A nanobody against a response regulator receiver protein from Hirschia

The target is a response regulator receiver protein from Hirschia, possibly a single domain of it. The binding site spans helical surfaces and neighbouring loops, including the N-terminal stretch. All structures and binding effects here are computed predictions, and experiments might show otherwise.

Target sequence: MRVTNLNAVDVLIYSRHKNLVHLEKTALHSFGVKRIESVGELQNLKEAVRHNYRDIIIINHAPGLPIAPLVEAVRSETHASNPYGAVLLMTATPSQRVVREAVQAGVDGVMALPFTGNDLWRQIVNLVNQNRAFVRTENYFGPCRRRLQNIKYNGAERRDDAA

Starting nanobody: QVQLVESGGGSVQPGESLRLSCQASGRTFSDYIMAWYRQAPGKQRELVARIAGDGLTDYGDSAWGRFTISRDNTRNTVYLQMTSLNVEDTAVYYCNGLSFTIGASAEINNYWGRGTQVTVSS

The predicted pose of the binder on its target:
């Protein structure tokens, strides 16, 4: 089923920076998203995914922020209301190392800052409408990571093999 | 600054078709997400259709299957082809243009046309 009306889509933003959250909320509102919440601490993220069924979780990356614990909180089948929620990482530092960390943690997409309204809208629509295969192993629960290895960034990412 | 001028509205009978156009003046039309909204008397403004600079579209529920949005970036024009019109489609139709960038600096531009009247009468 193709979703073309985003007013029922529930978006949760994890961010330690209020200015970026404000801009993201403004953009999402302009696409018709009406259900948006933001949190800034891991424990609050755990409660926010438990309390509401989240369709999309946006993580605003910052240097030194470990990605895996945040994604693990979203993917918790015993704690989260929707462990299949789409996880989108936003980063100003889209190095191969950051992208590899994100893919290994099981994010569904990565967007580089800066991005345009066209870029954000396309990414949101794709995440909502994609049929995402999930994999379970002893050490991983999340989307099939083979798909993410071929994903193109929105933004100014340059291939840098010096990692 | 961007000015948006709608045209192509008018009076038609049920079952007929109309094509609305919106001419944009100004810079960098392809950076804009263009949209058509409509507002009937006594109702809230609602999305009819939206189109990204690269042609990605979505449609409001009332337009699905009957209306088609398109754009010509070389002419700075967005179109709404309306078919199988009925009396519930009577409204003022507004062109909308939205662009923004999020990053080192934020710029948000949101422009509206003055609207064009579409009347479907039986």
């Amino acid at each position: 089923m193709r979703v073309t009306n985003l007013n029922a889509v529930d978006v949760l933003i994890y961010s330690r920076h209020k200015n970026l959250v404000h801009l993201e909320k403004t953009a999402l509102h302009s696409f018709g998203v009406k259900r948006i919440e933001s949190v800034g601490e891991l424990q609050n993220l755990k409660e926010a995914v438990r309390h509401n069924y989240r369709d999309i979780i946006i993580i605003n990356h910052a240097p030194g922020l470990p990605i895996a614990p945040l994604v693990e909180a979203v993917r918790s089948e015993t704690h989260a209301s929707n462990p299949y929620g789409a996880v989108l990482l936003m980063t100003a530092t889209p190095s191969q190392r950051v992208v590899r960390e994100a893919v290994q943690a099981g994010v569904d997409g990565v967007m580089a800052l800066p991005f345009t309204g066209n870029d954000l809208w396309r990414q949101i629509v794709n995440l909502v409408n994609q049929n995402r295969a999930f994999v379970r192993t002893e050490n991983y629960f999340g989307p099939c990571r083979r798909r993410l290895q071929n994903i193109k960034y929105n933004g100014a990412e340059r291939r840098d093999d010096a990692a | 600054q961007v000015q948006l001028v709608e045209s192509g509205g008018g009076s038609v009978q049920p079952g007929e078709s109309l094509r609305l156009s919106c001419q944009a003046s100004g810079r960098t039309f392809s950076d804009y997400i263009m949209a058509w909204y409509r507002q009937a008397p006594g109702k809230q403004r609602e999305l009819v259709a939206r189109i990204a600079g690269d042609g990605l579209t979505d449609y409001g529920d009332s337009a699905w299957g009957r209306f088609t949005i398109s754009r010509d970036n070389t002419r700075n024009t967005v179109y709404l082809q309306m078919t199988s019109l009925n009396v519930e489609d009577t409204a003022v139709y507004y062109c909308n243009g939205l662009s923004f960038t999020i990053g080192a600096s934020a710029e948000i531009n949101n422009y509206w046309g003055r609207g064009t009247q579409v009347t479907v009468s039986s």

Numbering is sequential along each chain and follows no antibody scheme. The starting binder's CDR1 and CDR2 gather around target F31, N118, W121 and R122, while CDR3 covers target L23, T26 and A27 and forms backbone hydrogen bonds with target F115 and G117. Each design is compared with its parent, the best design so far.

Design 1. L56D changes a CDR2 leucine that rests against target R122. All told, the variant is predicted to bind far more weakly, and L56 stays. No reliable pose emerges. Aspartate could in principle pair with arginine, but the cost of stripping water from its charge may outweigh any attraction.

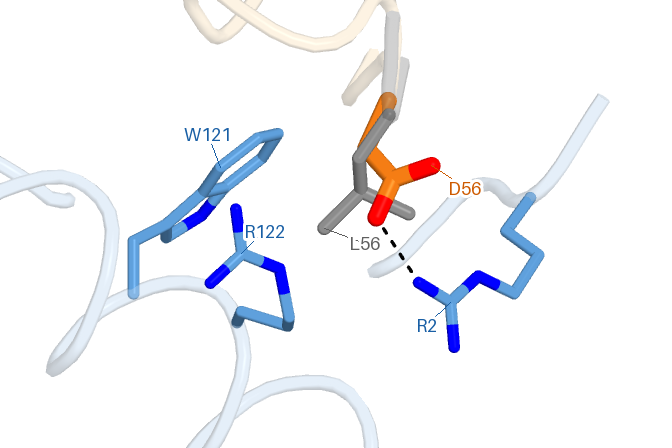
Binder change L56D beside target R2, W121 and R122, with the old side chain gray, the new one orange and target residues blue. The close-ups each come from a single predicted structure, whose polar contacts are dashed; a bond that most other predictions lack is treated as absent in the text.

Design 2. T57A shortens a CDR2 threonine that only grazes target W121. The predicted binding verdict is steady, and the parent is retained. The alanine brushes target R2, V3 and W121, while binder D58 loses contact with target T4. The threonine hydroxyl apparently contributes little.

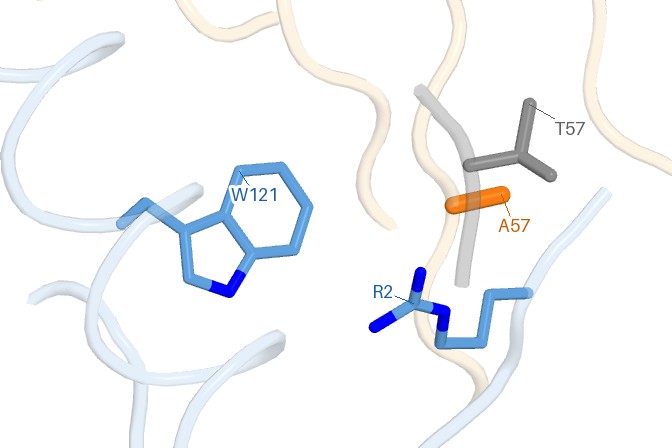
Binder change T57A with target R2 and W121.

Design 3. The binder receives F100W in CDR3, where phenylalanine lies against target A27, F31 and G117 and shares a backbone hydrogen bond with G117. The computed outcome for binding is a decline, so F100 is kept. The variant cannot be placed with confidence. The larger indole may fit poorly where the two backbones approach so closely.

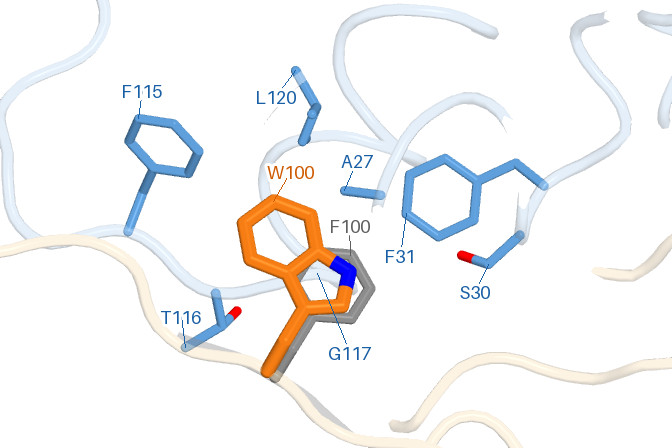
Binder change F100W among target A27, S30, F31, F115, T116, G117 and L120.

Design 4. Y32W enlarges a CDR1 tyrosine in marginal contact with target N118. Overall, the variant is expected to bind about as well as the parent, and it is set aside. Tryptophan likewise only skims N118. Binder I108 gains target L23, while binder I33 and D58 lose their packing against target N118 and T4, respectively. Position 32 seems too peripheral for ring size to matter much.

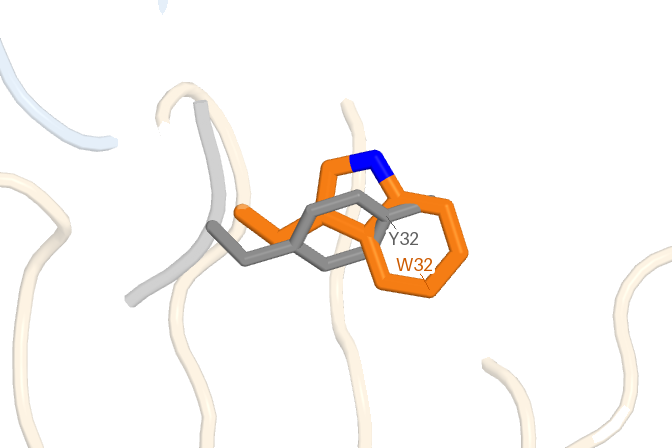
Binder change Y32W, with no target residue near enough to draw.

Design 5. T57I puts a hydrophobic side chain in place of the CDR2 threonine at the fringe of target W121. The verdict on modelled binding is essentially unchanged, and the parent stands. Isoleucine meets target V3, but binder D58 leaves target T4. Since alanine fares similarly, this position appears tolerant of different side chains.

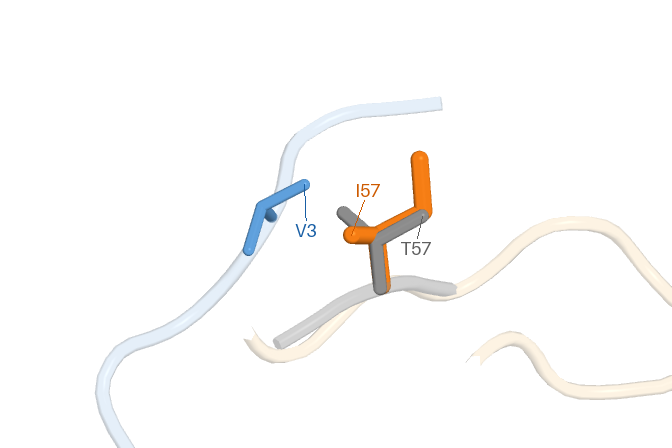
Binder change T57I near target V3, with the old binder laid onto the new pose.

Design 6. The change T101Y is made in CDR3, where threonine lightly touches target P114, F115 and T116. The predicted outcome is no appreciable change in binding, and T101 remains. Tyrosine settles against target P114, and binder F100 adds target T26 and S30. Aromatic rings often pair well with proline, so the contacts do not explain the lack of gain.

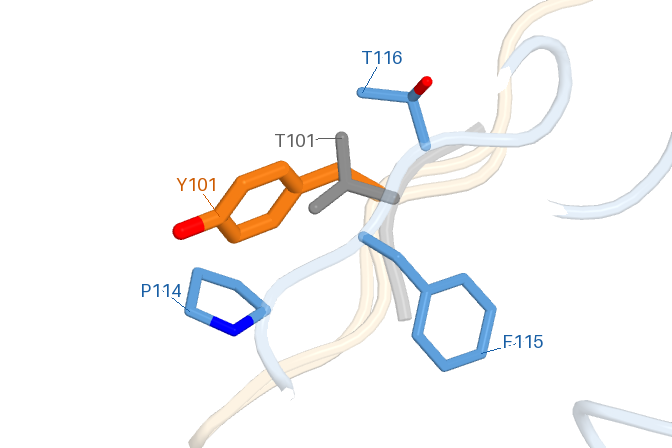
Binder change T101Y with target P114, F115 and T116.

Design 7. I33T alters a CDR1 isoleucine nestled among target F31, G117, N118 and W121. All told, the variant binds far more weakly in the prediction and is dropped. Its pose is uncertain. Threonine keeps the branched shape but is smaller and polar, probably a poor match for a patch flanked by aromatic rings.

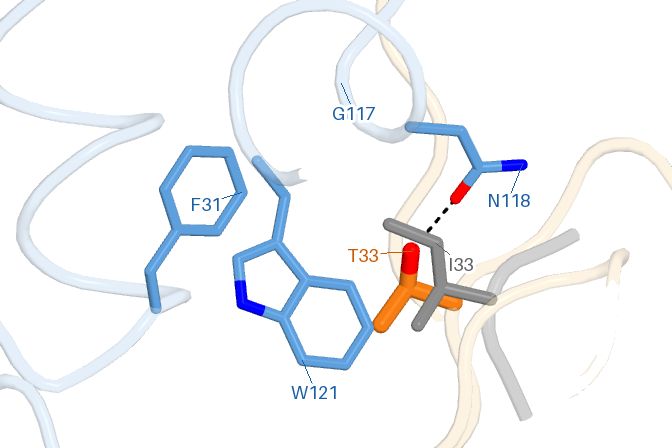
Binder change I33T among target F31, G117, N118 and W121.

Design 8. A52M lengthens a CDR2 alanine that sits against target W121. The computed verdict is much worsened binding, and A52 stays. No dependable arrangement of the complex is found. A methyl group already reaches the tryptophan, which suggests that methionine has too little room.

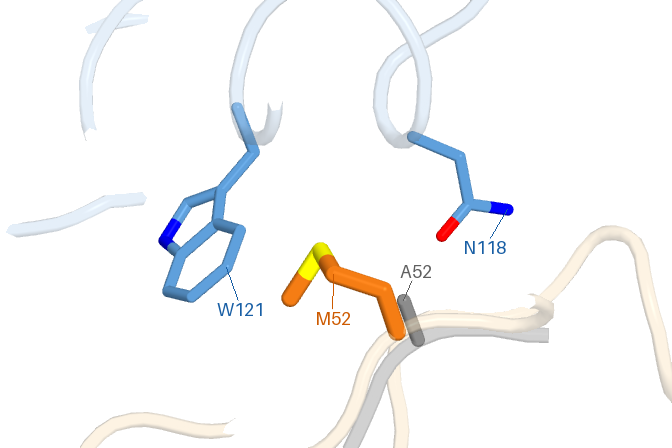
Binder change A52M with target N118 and W121.

Design 9. The binder takes L56T, replacing the CDR2 leucine against target R122 with a smaller, polar residue. The modelled outcome for binding is a decline, and the parent is kept. The pose is too uncertain to assign contacts. In this parent, threonine may give up leucine's packing without finding a substitute.

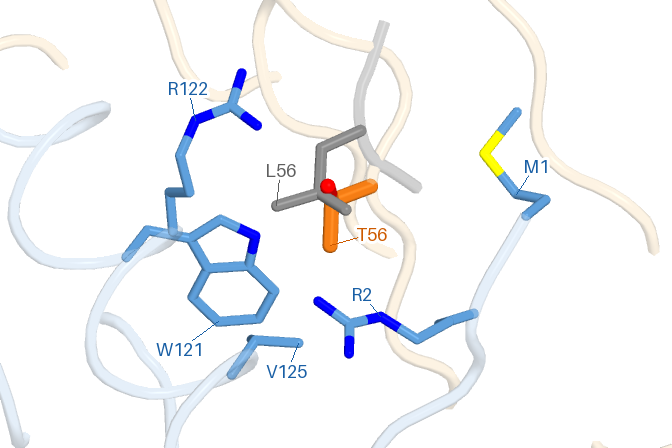
Binder change L56T with target M1, R2, W121, R122 and V125.

Design 10. I33P places proline at the CDR1 position that contacts target F31, G117, N118 and W121. Overall, the variant is predicted to bind much more weakly, so I33 remains. No convincing pose results. Proline may distort the backbone, and the similar result with threonine suggests that isoleucine's hydrophobic bulk matters.

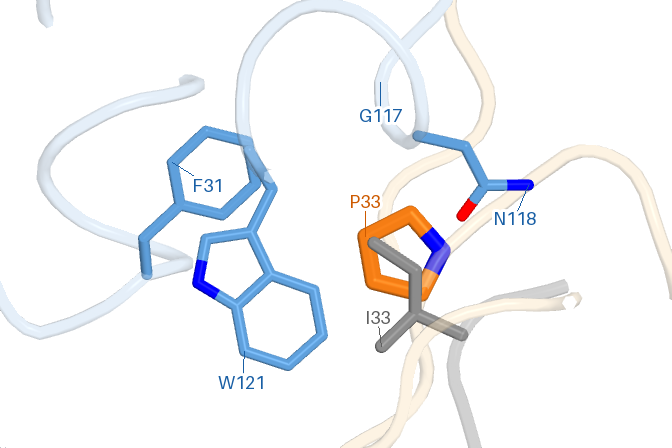
Binder change I33P among target F31, G117, N118 and W121.

Design 11. R50M removes the charge from a CDR2 residue lying against target F31 and W121. The verdict is sharply worsened predicted binding, and R50 is retained. The binder's placement is unresolved. Methionine preserves a long side chain but lacks the guanidinium group, whose attraction to aromatic rings or hydrogen bonding may be needed here.

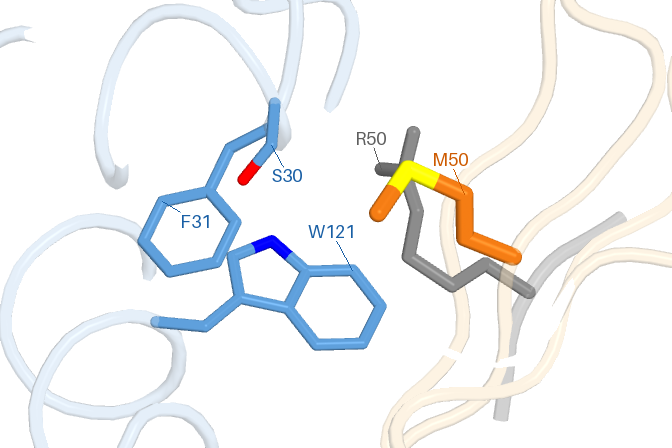
Binder change R50M with target S30, F31 and W121.

Design 12. The change A106S adds a hydroxyl to a CDR3 alanine touching target L23. The predicted outcome for binding is an improvement, and this design becomes the parent. Serine still touches L23, while binder I33 and D58 lose their packing against target N118 and T4, respectively. These contacts do not explain the gain, though serine might favor a suitable loop shape.

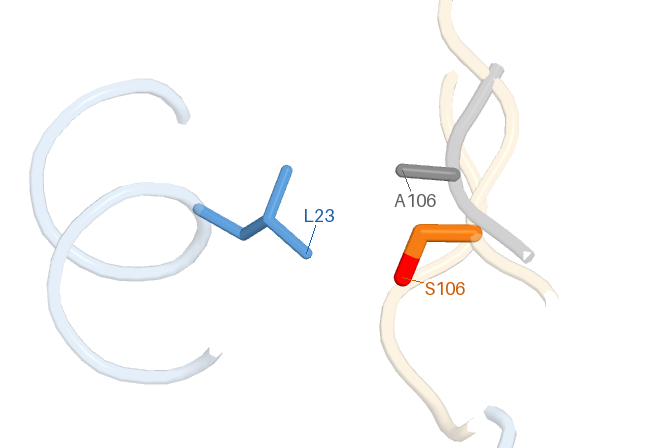
Binder change A106S beside target L23.

Design 13. D58L replaces a CDR2 aspartate that, in this parent, lies against target W121. All told, the variant is predicted to bind more strongly, and D58L is carried forward with A106S. Leucine contacts both target T4 and W121. Binder I33 regains target N118 and binder L98 gains target S30 and F31, although binder A52 loses target W121. A nonpolar side chain probably suits the tryptophan surface better than a carboxylate.

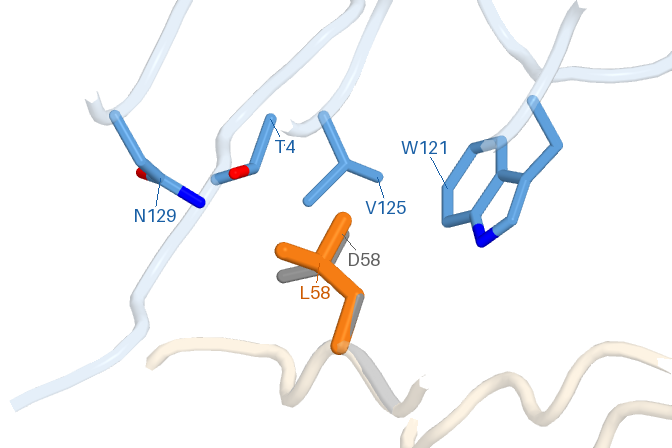
Binder change D58L with target T4, W121, V125 and N129, the old binder laid onto the new pose.

Design 14. L98F enlarges the CDR3 leucine now resting on target S30 and F31. The computed binding verdict is far worse, and L98 stays. Phenylalanine makes no consistent target contact, and binder R50 loses a hydrogen bond to the backbone of target F31. Binder A52 and I102 do gain target W121 and E24, respectively. The ring may not fit leucine's space, disturbing the nearby interface.

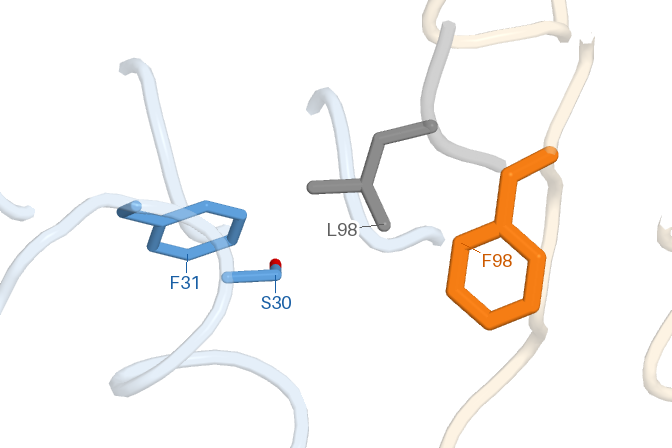
Binder change L98F with target S30 and F31.

Design 15. The change L56T is made in the parent carrying A106S and D58L, whose CDR2 leucine 56 contacts target R122 and V125. The expected outcome for binding is an improvement, and the change is kept. Threonine lies against target W121 and V125 and forms a backbone hydrogen bond with W121. Binder A52 regains target W121, while binder F100 loses target T116. The same change lowers predicted binding in design 9, so its effect depends on context. Neighbouring binder L58 may help seat the threonine, although no design separates its role from that of S106.

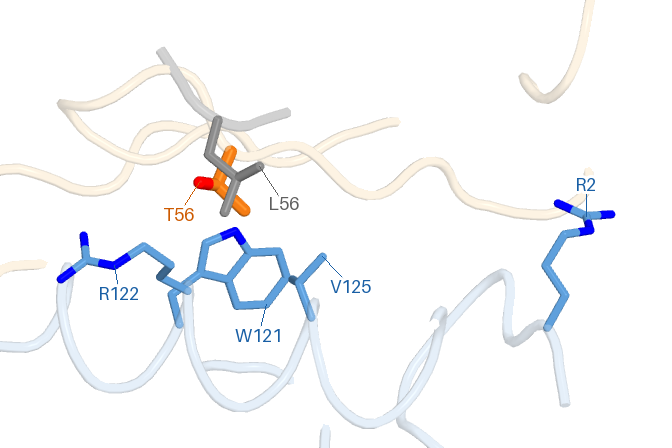
Binder change L56T with target R2, W121, R122 and V125.

The best design overall is design 15, combining L56T, D58L and A106S. It is predicted to bind far better than the starting nanobody, and its interface is modelled with confidence.

Final nanobody: QVQLVESGGGSVQPGESLRLSCQASGRTFSDYIMAWYRQAPGKQRELVARIAGDGTTLYGDSAWGRFTISRDNTRNTVYLQMTSLNVEDTAVYYCNGLSFTIGASSEINNYWGRGTQVTVSS

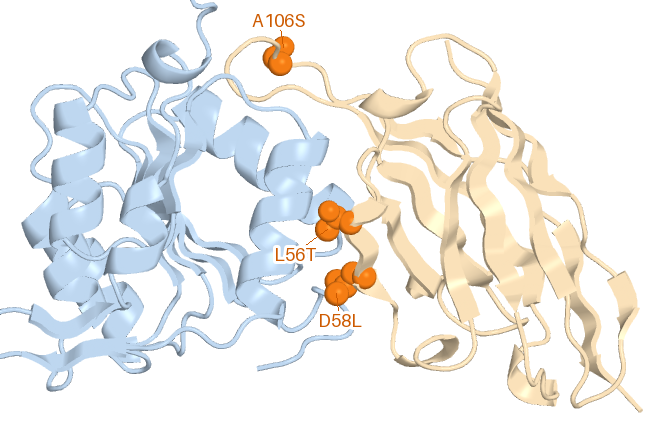
The final complex, with the target pale blue, the binder pale orange and the side chains that differ from the start as orange spheres.

The predictions favor a binder that fits closely around target F31 and W121, with isoleucine at binder position 33, arginine at 50, a small alanine at 52, and leucines at 58 and 98. In CDR3, binder F100 and I102 supply hydrophobic packing and backbone hydrogen bonds to target G117 and F115. Binder S30, D31 and G53 hydrogen-bond with target N118, and binder D54 forms a salt bridge with target R122, though no design probes these polar positions.

Serine is favored at binder position 106, and threonine at 56 only in the parent already carrying L58 and S106. The changes tried at 32, 57 and 101 make little predicted difference. The predictions disfavor extra bulk at 52, 98 and 100, threonine or proline at 33, methionine at 50, and aspartate at 56.